Mutations in a nanobody directed at a Cardinium DUF4296 protein

The target was the DUF4296 domain-containing protein from Cardinium.

Target sequence: MKKIATILFTLLLLYWTRNAPFTTAFTSHTPMAIVNELVFVNVIRDLELLNSWLCNSYYPEATISILRRENQKKILALYQIDAQSFNQSTKYYLEDSSERALEVYRKVYQALKELSI

Starting nanobody sequence: EVQLVESGGGLVQPGGSLTLSCAASGFTFRKHNMAWYRQAPGKKRELVAGIMGTGITIYMDSVKGRFTISRDNAKNSVYLQMNSLRAEDTAVYYCATQLFRDGEFYTVWGQGTLVTVSS

The two are predicted to dock like this:
Amino acid sequence: MKKIATILFTLLLLYWTRNAPFTTAFTSHTPMAIVNELVFVNVIRDLELLNSWLCNSYYPEATISILRRENQKKILALYQIDAQSFNQSTKYYLEDSSERALEVYRKVYQALKELSI
Amino acid sequence: EVQLVESGGGLVQPGGSLTLSCAASGFTFRKHNMAWYRQAPGKKRELVAGIMGTGITIYMDSVKGRFTISRDNAKNSVYLQMNSLRAEDTAVYYCATQLFRDGEFYTVWGQGTLVTVSS
């Protein structure tokens, strides 16, 4: 029950953070433009749904990687978030505090549950 | 009960057009992402196009510019407009949605509708 959801979100957090640009320390410069938590939760939910679609396809991993990156840009654009703000928010919510990460995780899980009948 | 019913498949000449429809029931349609997949003989099922509840559309490169996915939330329906059809588009086309249940995603599929592109 919680173990399956925890594994899913753990794999997804690692997956998205590893597929983002490798280091935020080399971004040119960065205002601390942390996205609102509710918006961040909605972005993560939509990225999880995108990944689920791509994993249900028979395509080479290189093709999936390109599609993920391109469509991640569309999702961020819908919410008017640039890649730098997303990377900073990922660091803030998911990397810098286990308490914030758990809160975001819980909210993403609840948002995904709204897609069950 | 969740149900997806495809229609609109048929035989069409190369360069032709066809519109597929999918009627959905048994869930809150406007909140759910919808997709079209296809499976050609001897191949695995592949994603063709998707449309999110937010309206964001996703297309595979092989159909981009030729196919258009759309939804009508008042009719609980999703559509695939297929233009400039090629023989390689011949497949059974499936409407799909994803549900999240007990911590897992699972896919609900329609029965499929056959599209044959033949000269």
């Amino acid at each position: 029950m919680k173990k399956i959801a925890t594994i899913l979100f753990t794999l997804l957090l690692l997956y998205w953070t590893r597929n983002a640009p490798f280091t935020t320390a080399f971004t040119s410069h960065t205002p601390m433009a942390i996205v609102n938590e509710l918006v961040f939760v909605n972005v993560i939910r939509d990225l999880e749904l995108l990944n689920s679609w791509l994993c249900n396809s028979y395509y080479p991993e290189a093709t999936i990687s390109i599609l993920r990156r391109e469509n991640q840009k569309k999702i961020l654009a819908l919410y008017q978030i640039d890649a730098q703000s997303f990377n900073q928010s990922t660091k803030y919510y998911l990397e810098d505090s286990s308490e914030r990460a758990l809160e975001v995780y819980r909210k993403v899980y609840q948002a995904l549950k709204e897609l069950s009948i | 009960e969740v149900q997806l019913v495809e229609s609109g498949g048929g035989l069409v000449q190369p360069g032709g057009s066809l519109t597929l429809s999918c009627a959905a029931s048994g869930f809150t349609f406007r909140k759910h992402n919808m997709a079209w997949y296809r499976q050609a003989p001897g191949k695995k099922r592949e994603l063709v196009a998707g449309i999110m509840g937010t309206g964001i559309t996703i297309y595979m490169d092989s159909v981009k510019g030729r196919f258009t996915i759309s939804r009508d939330n008042a009719k609980n329906s999703v559509y695939l407009q297929m233009n400039s059809l090629r023989a390689e588009d011949t497949a059974v086309y499936y409407c799909a949605t994803q549900l999240f249940r007990d911590g897992e995603f699972y896919t609900v599929w329609g029965q499929g509708t056959l599209v044959t592109v033949s000269s």

All structures here, and all gains, losses and neutral effects, were computed rather than measured.

The first step was I51F in the binder's CDR2, where Ile51 only grazed the target's Trp53. The variant was expected to bind more tightly than the starting design and became the incumbent. Phe51 also stayed marginal, but the binder's Ala35 now met Trp53, and its Tyr37 and Arg45 hydrogen-bonded to the target backbone at Trp53 and Asn56. The benefit was probably indirect, through a reseating of the binding face.

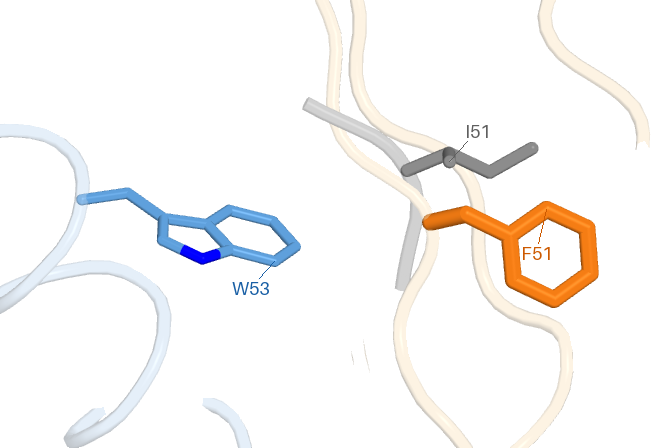
I51F beside target Trp53, with the old side chain gray, the new one orange and target residues blue. Here and below, any dashes link polar atoms that lie close in one sampled model; the description keeps to bonds found in a majority of the models.

Next came N33P in CDR1 with Q98L in CDR3. Both original residues lay against the target's Leu49 and Trp53, and Gln98 hydrogen-bonded to its Ser52. The pair left predicted binding as it was and was set aside. Pro33 additionally reached target Leu115, while Leu98 touched Ser52 and Trp53 without the hydrogen bond, so new packing may have offset a polar loss.

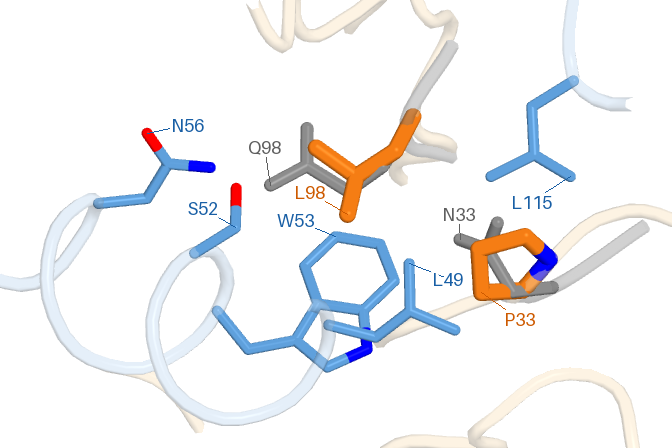
N33P and Q98L with target Leu49, Ser52, Trp53, Asn56 and Leu115.

A35F was tried with Y59I. The binder's Ala35 rested on target Trp53, and its Tyr59 made a backbone hydrogen bond to target Lys74. Frankly, the mutant looked like a large setback in the predictions and was dropped. It could not be placed reliably on the target. Phenylalanine may have crowded Trp53, although neither mutation was tested alone.

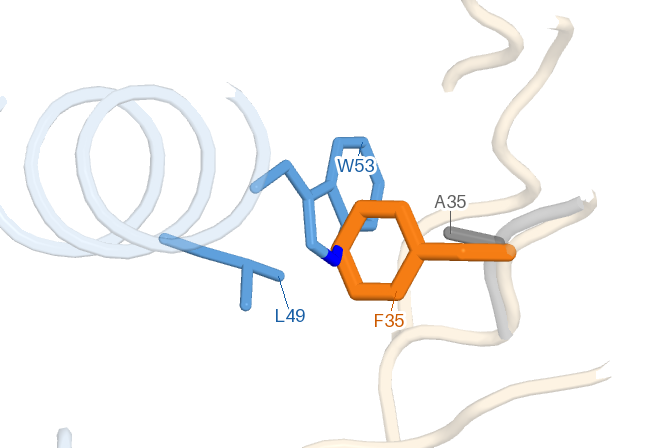
A35F superimposed on the earlier pose, with target Leu49 and Trp53.

M34Y and F100V followed. Met34 scarcely reached target Trp53, whereas Phe100 in CDR3 lay against the target's Tyr109, Leu112 and Lys113. Carrying both mutations, the binder was predicted to attach about as firmly, and the incumbent stayed. Tyr34 remained peripheral. Val100 gave up Tyr109 and Lys113 but gained packing and a backbone hydrogen bond with target Leu115, which perhaps compensated.

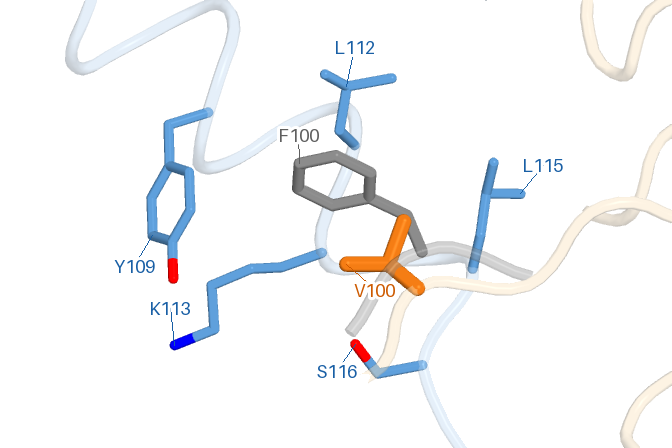
F100V with target Tyr109, Leu112, Lys113, Leu115 and Ser116.

M52H replaced a CDR2 methionine nestled among the target's Asp46, Leu49, Leu50, Trp53 and Ile75. Of the two designs, the better predicted binder was the incumbent, which was kept. His52 retained these neighbors and added hydrogen bonds to the target backbone at Asp46 and Leu50. This largely nonpolar pocket probably suited flexible methionine better than a polar ring that is costly to strip of water.

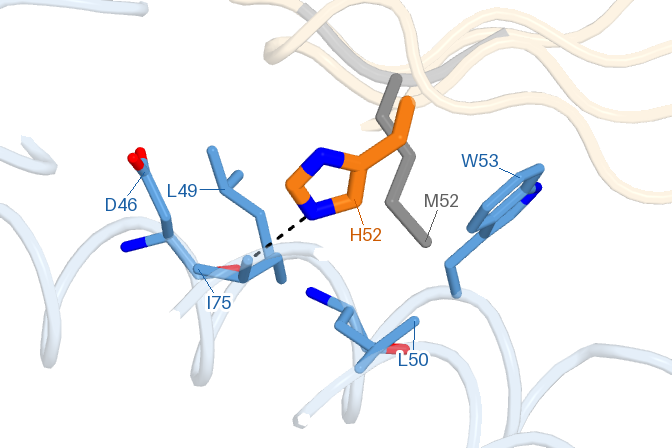
M52H with target Asp46, Leu49, Leu50, Trp53 and Ile75, the old binder superimposed on the new pose.

I56V shortened a CDR2 side chain that touched the target's Leu78 and Tyr79. The variant was expected to bind about as well as the incumbent and was not adopted. Val56 held Leu78 but lost Tyr79, suggesting that the latter contact contributed little.

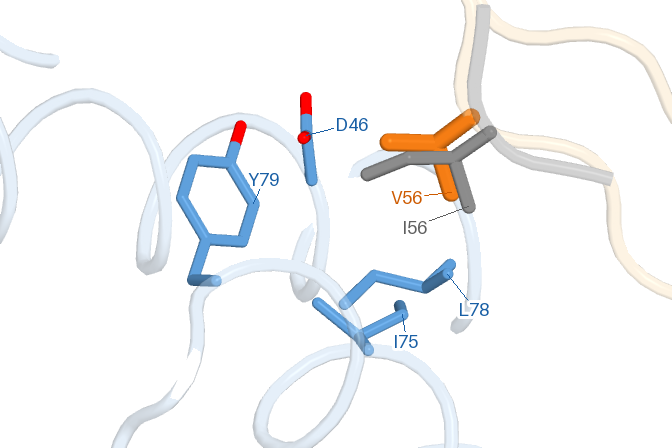
I56V with target Asp46, Ile75, Leu78 and Tyr79.

G50A added a methyl group where the binder's Gly50 brushed target Trp53. The mutation weakened predicted binding and was discarded. Ala50 made contact with the indole ring, but the binder's Leu47 lost its own contact with it, and its Gln98 left target Leu49. Glycine apparently provided room for the tryptophan to settle among other side chains.

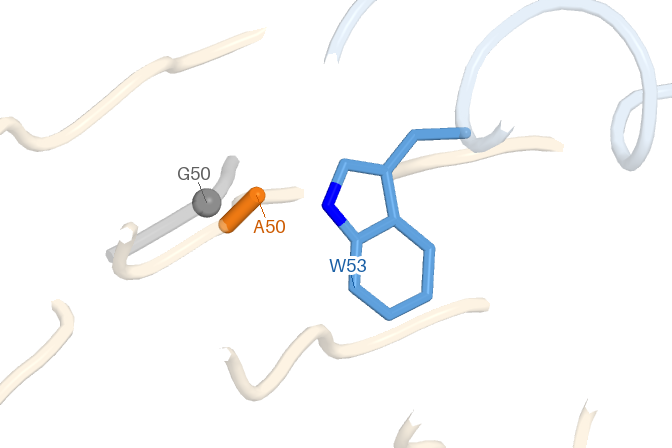
G50A beside target Trp53.

The next step combined T54S and Q98E. Thr54 in CDR2 only skirted the target's Arg45, Asp46 and Tyr79, while Gln98 engaged its Leu49, Ser52 and Trp53. This mutant looked like an improvement in the predictions and became the incumbent. Ser54 hydrogen-bonded to Asp46. Glu98 kept the bond to Ser52 and added one to target Asn56, as did the binder's Tyr37. The richer polar network plausibly helped, but this step could not divide the credit.

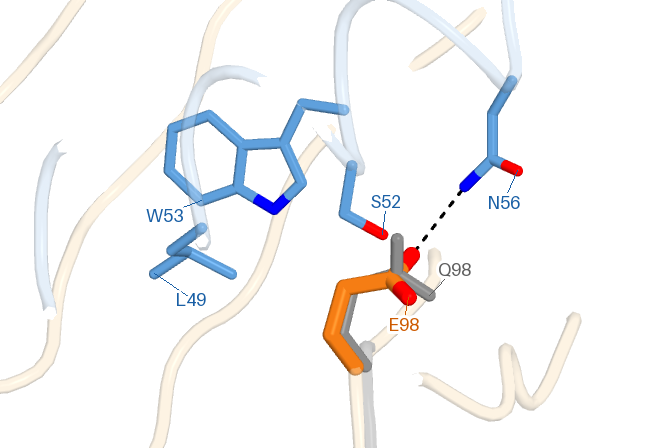
Q98E with target Leu49, Ser52, Trp53 and Asn56.

G50Y was then paired with T107V. Gly50 bordered target Trp53, and Thr107 in CDR3 hydrogen-bonded to target Asn56. With these mutations, the binder was predicted to attach far less firmly, and both were rejected. No dependable bound arrangement emerged. Tyrosine may have filled the space that Trp53 needed, and valine lacks threonine's hydroxyl, so either could have contributed.

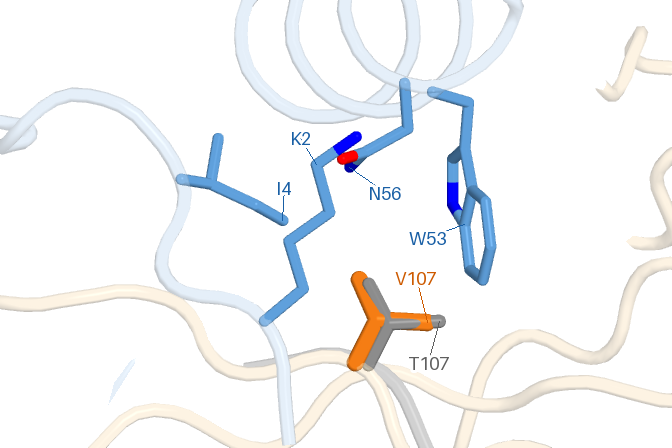
T107V with target Lys2, Ile4, Trp53 and Asn56.

F51I and S54T restored the starting CDR2, replacing the phenylalanine at the edge of target Trp53 and the serine bonded to target Asp46. Between variant and incumbent, the stronger computed binder was the incumbent, which remained. The variant shifted on the target, placing Thr54 against the target's Asn71, Lys74 and Ile75, and the binder's Tyr37 lost its hydrogen bonds to Trp53 and Asn56. Phe51 and Ser54, taken together, seemed to support the more favorable orientation.

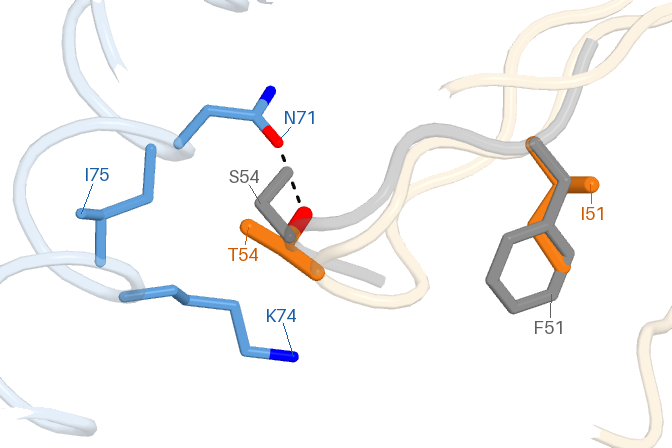
F51I and S54T with target Asn71, Lys74 and Ile75, the old binder superimposed on the new pose.

E104Q removed the charge from a CDR3 residue with no persistent target contact. The variant was expected to bind about as tightly as the incumbent and was not kept. Gln104 found no steady partner either, which probably explained the indifference.

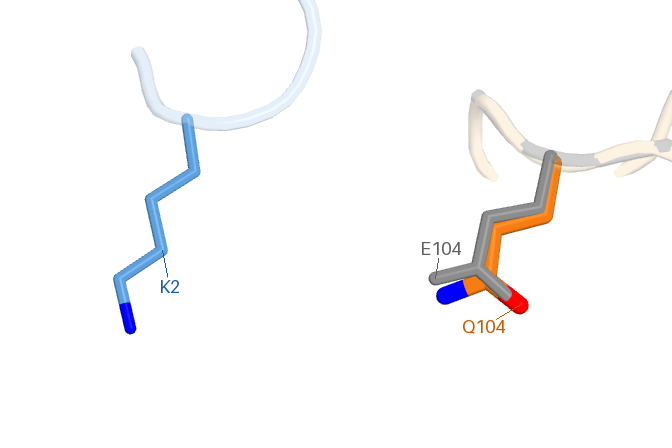
E104Q with target Lys2.

F29D put an acid in place of a CDR1 phenylalanine that had no lasting contact with the target. The mutation strengthened predicted binding and was carried forward. Asp29 lay against the target's terminal Ile117, and the binder's Leu99 gained target Ser116, although its Ile58 lost target Asn71. The loops may have fitted the target's end better, but the contacts did not show why aspartate was suitable.

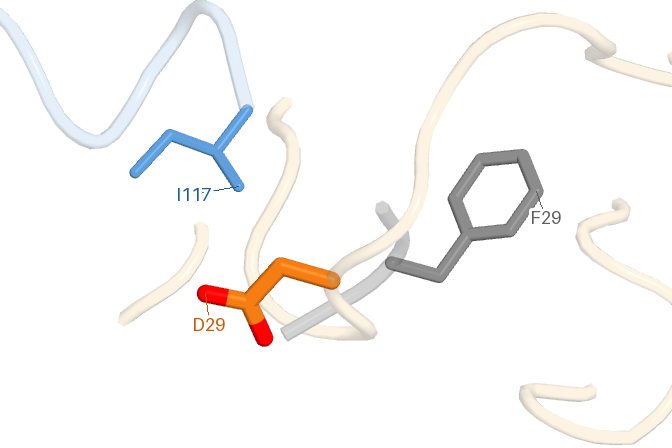
F29D beside target Ile117.

T57R introduced a long, positive side chain where Thr57 in CDR2 glanced off target Leu78. In the predictions the mutant looked like a wash, and the incumbent stood. Arg57 likewise made only slight contact with Leu78, so its charge presumably went unused.

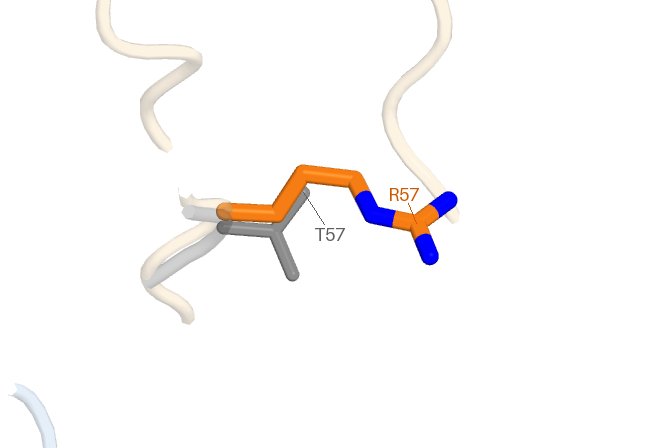
T57R, with no target residue near enough to be drawn.

T107N exchanged the binder's hydroxyl-bearing partner of target Asn56 for an amide. Carrying it, the binder was predicted to hold less firmly, so threonine stayed. Asn107 still bonded to Asn56, but the binder's Tyr37 no longer packed against target Trp53, and its Arg45 and Glu46 lost hydrogen bonds to the target's Tyr58 and Tyr59. Making that bond with a differently shaped side chain may have displaced the framework.

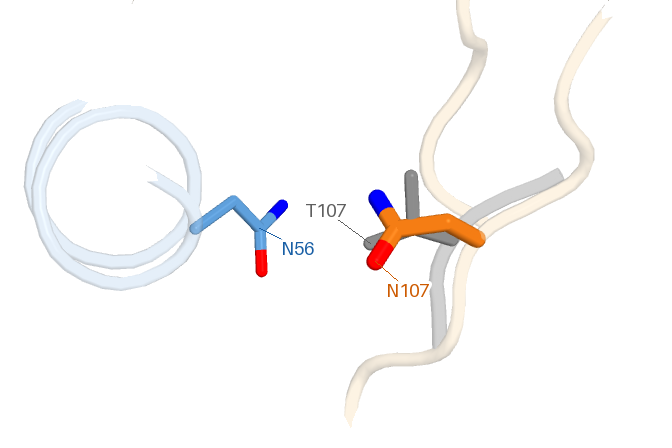
T107N beside target Asn56.

E98Q reverted the binder's Glu98, which touched the target's Leu49 and Trp53 and hydrogen-bonded to its Ser52 and Asn56. Neither design was clearly the better predicted binder, and glutamate was retained. Gln98 made the same contacts, although the binder's Tyr37 lost its bond to Asn56. The charge thus seemed dispensable, pointing to T54S as the likelier source of the earlier joint gain.

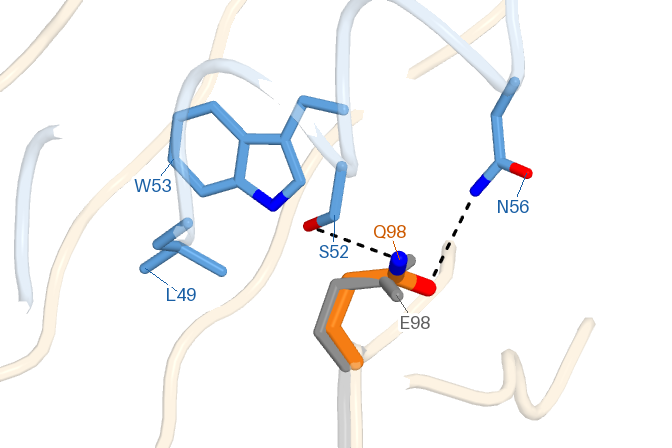
E98Q with target Leu49, Ser52, Trp53 and Asn56.

E104Q was tried again with Asp29 present, the binder's Glu104 still lacking a steady target partner. The variant was expected to bind much like the incumbent and was set aside. Gln104 only brushed target Ile7, consistent with a position outside the main interface.

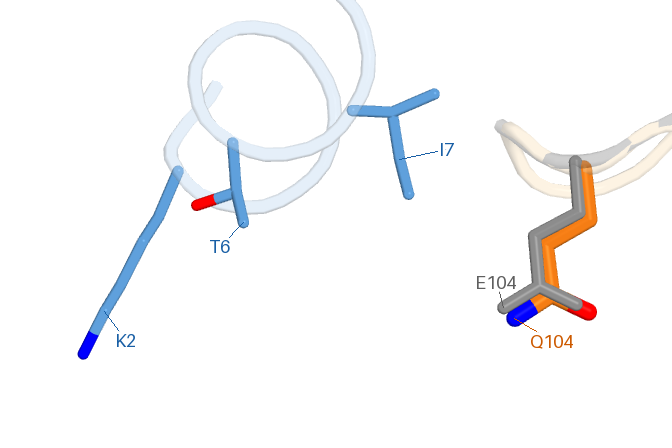
E104Q with target Lys2, Thr6 and Ile7.

The best design carried F29D, I51F, T54S and Q98E. It was predicted to bind far better than the starting nanobody, with a confidently modelled interface.

Final sequence: EVQLVESGGGLVQPGGSLTLSCAASGFTDRKHNMAWYRQAPGKKRELVAGFMGSGITIYMDSVKGRFTISRDNAKNSVYLQMNSLRAEDTAVYYCATELFRDGEFYTVWGQGTLVTVSS

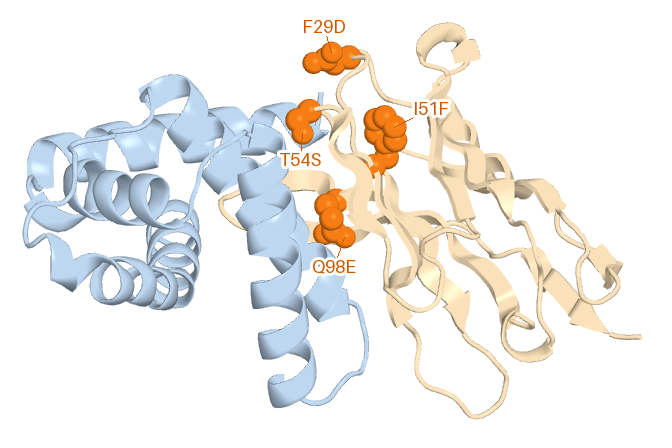
The final complex, with the target pale blue, the binder pale orange and the side chains changed from the start as orange spheres.

The predictions favored a binder that surrounded the target's Trp53 without crowding it, using small residues at binder positions 35 and 50, packing from Tyr37, Leu47 and Ile58, and flexible, nonpolar Met52 in the adjoining pocket. Around this core they favored well-placed polar groups: Ser54 facing target Asp46, glutamate or glutamine at 98 facing target Ser52 and Asn56, and Thr107 also facing Asn56. Binder residues 44 to 47 held the target's loop from Ser57 to Tyr59, while hydrophobic side chains at 100 and 105 covered target Leu112.

The binder's Phe51 and Asp29 were preferred despite little direct contact, whereas the changes tried at 56, 57 and 104 made little difference. The predictions argued against added bulk at 50 and possibly 35, histidine at 52, and asparagine at 107. A contact gained or preserved at the mutated residue did not ensure better predicted binding when contacts elsewhere were lost.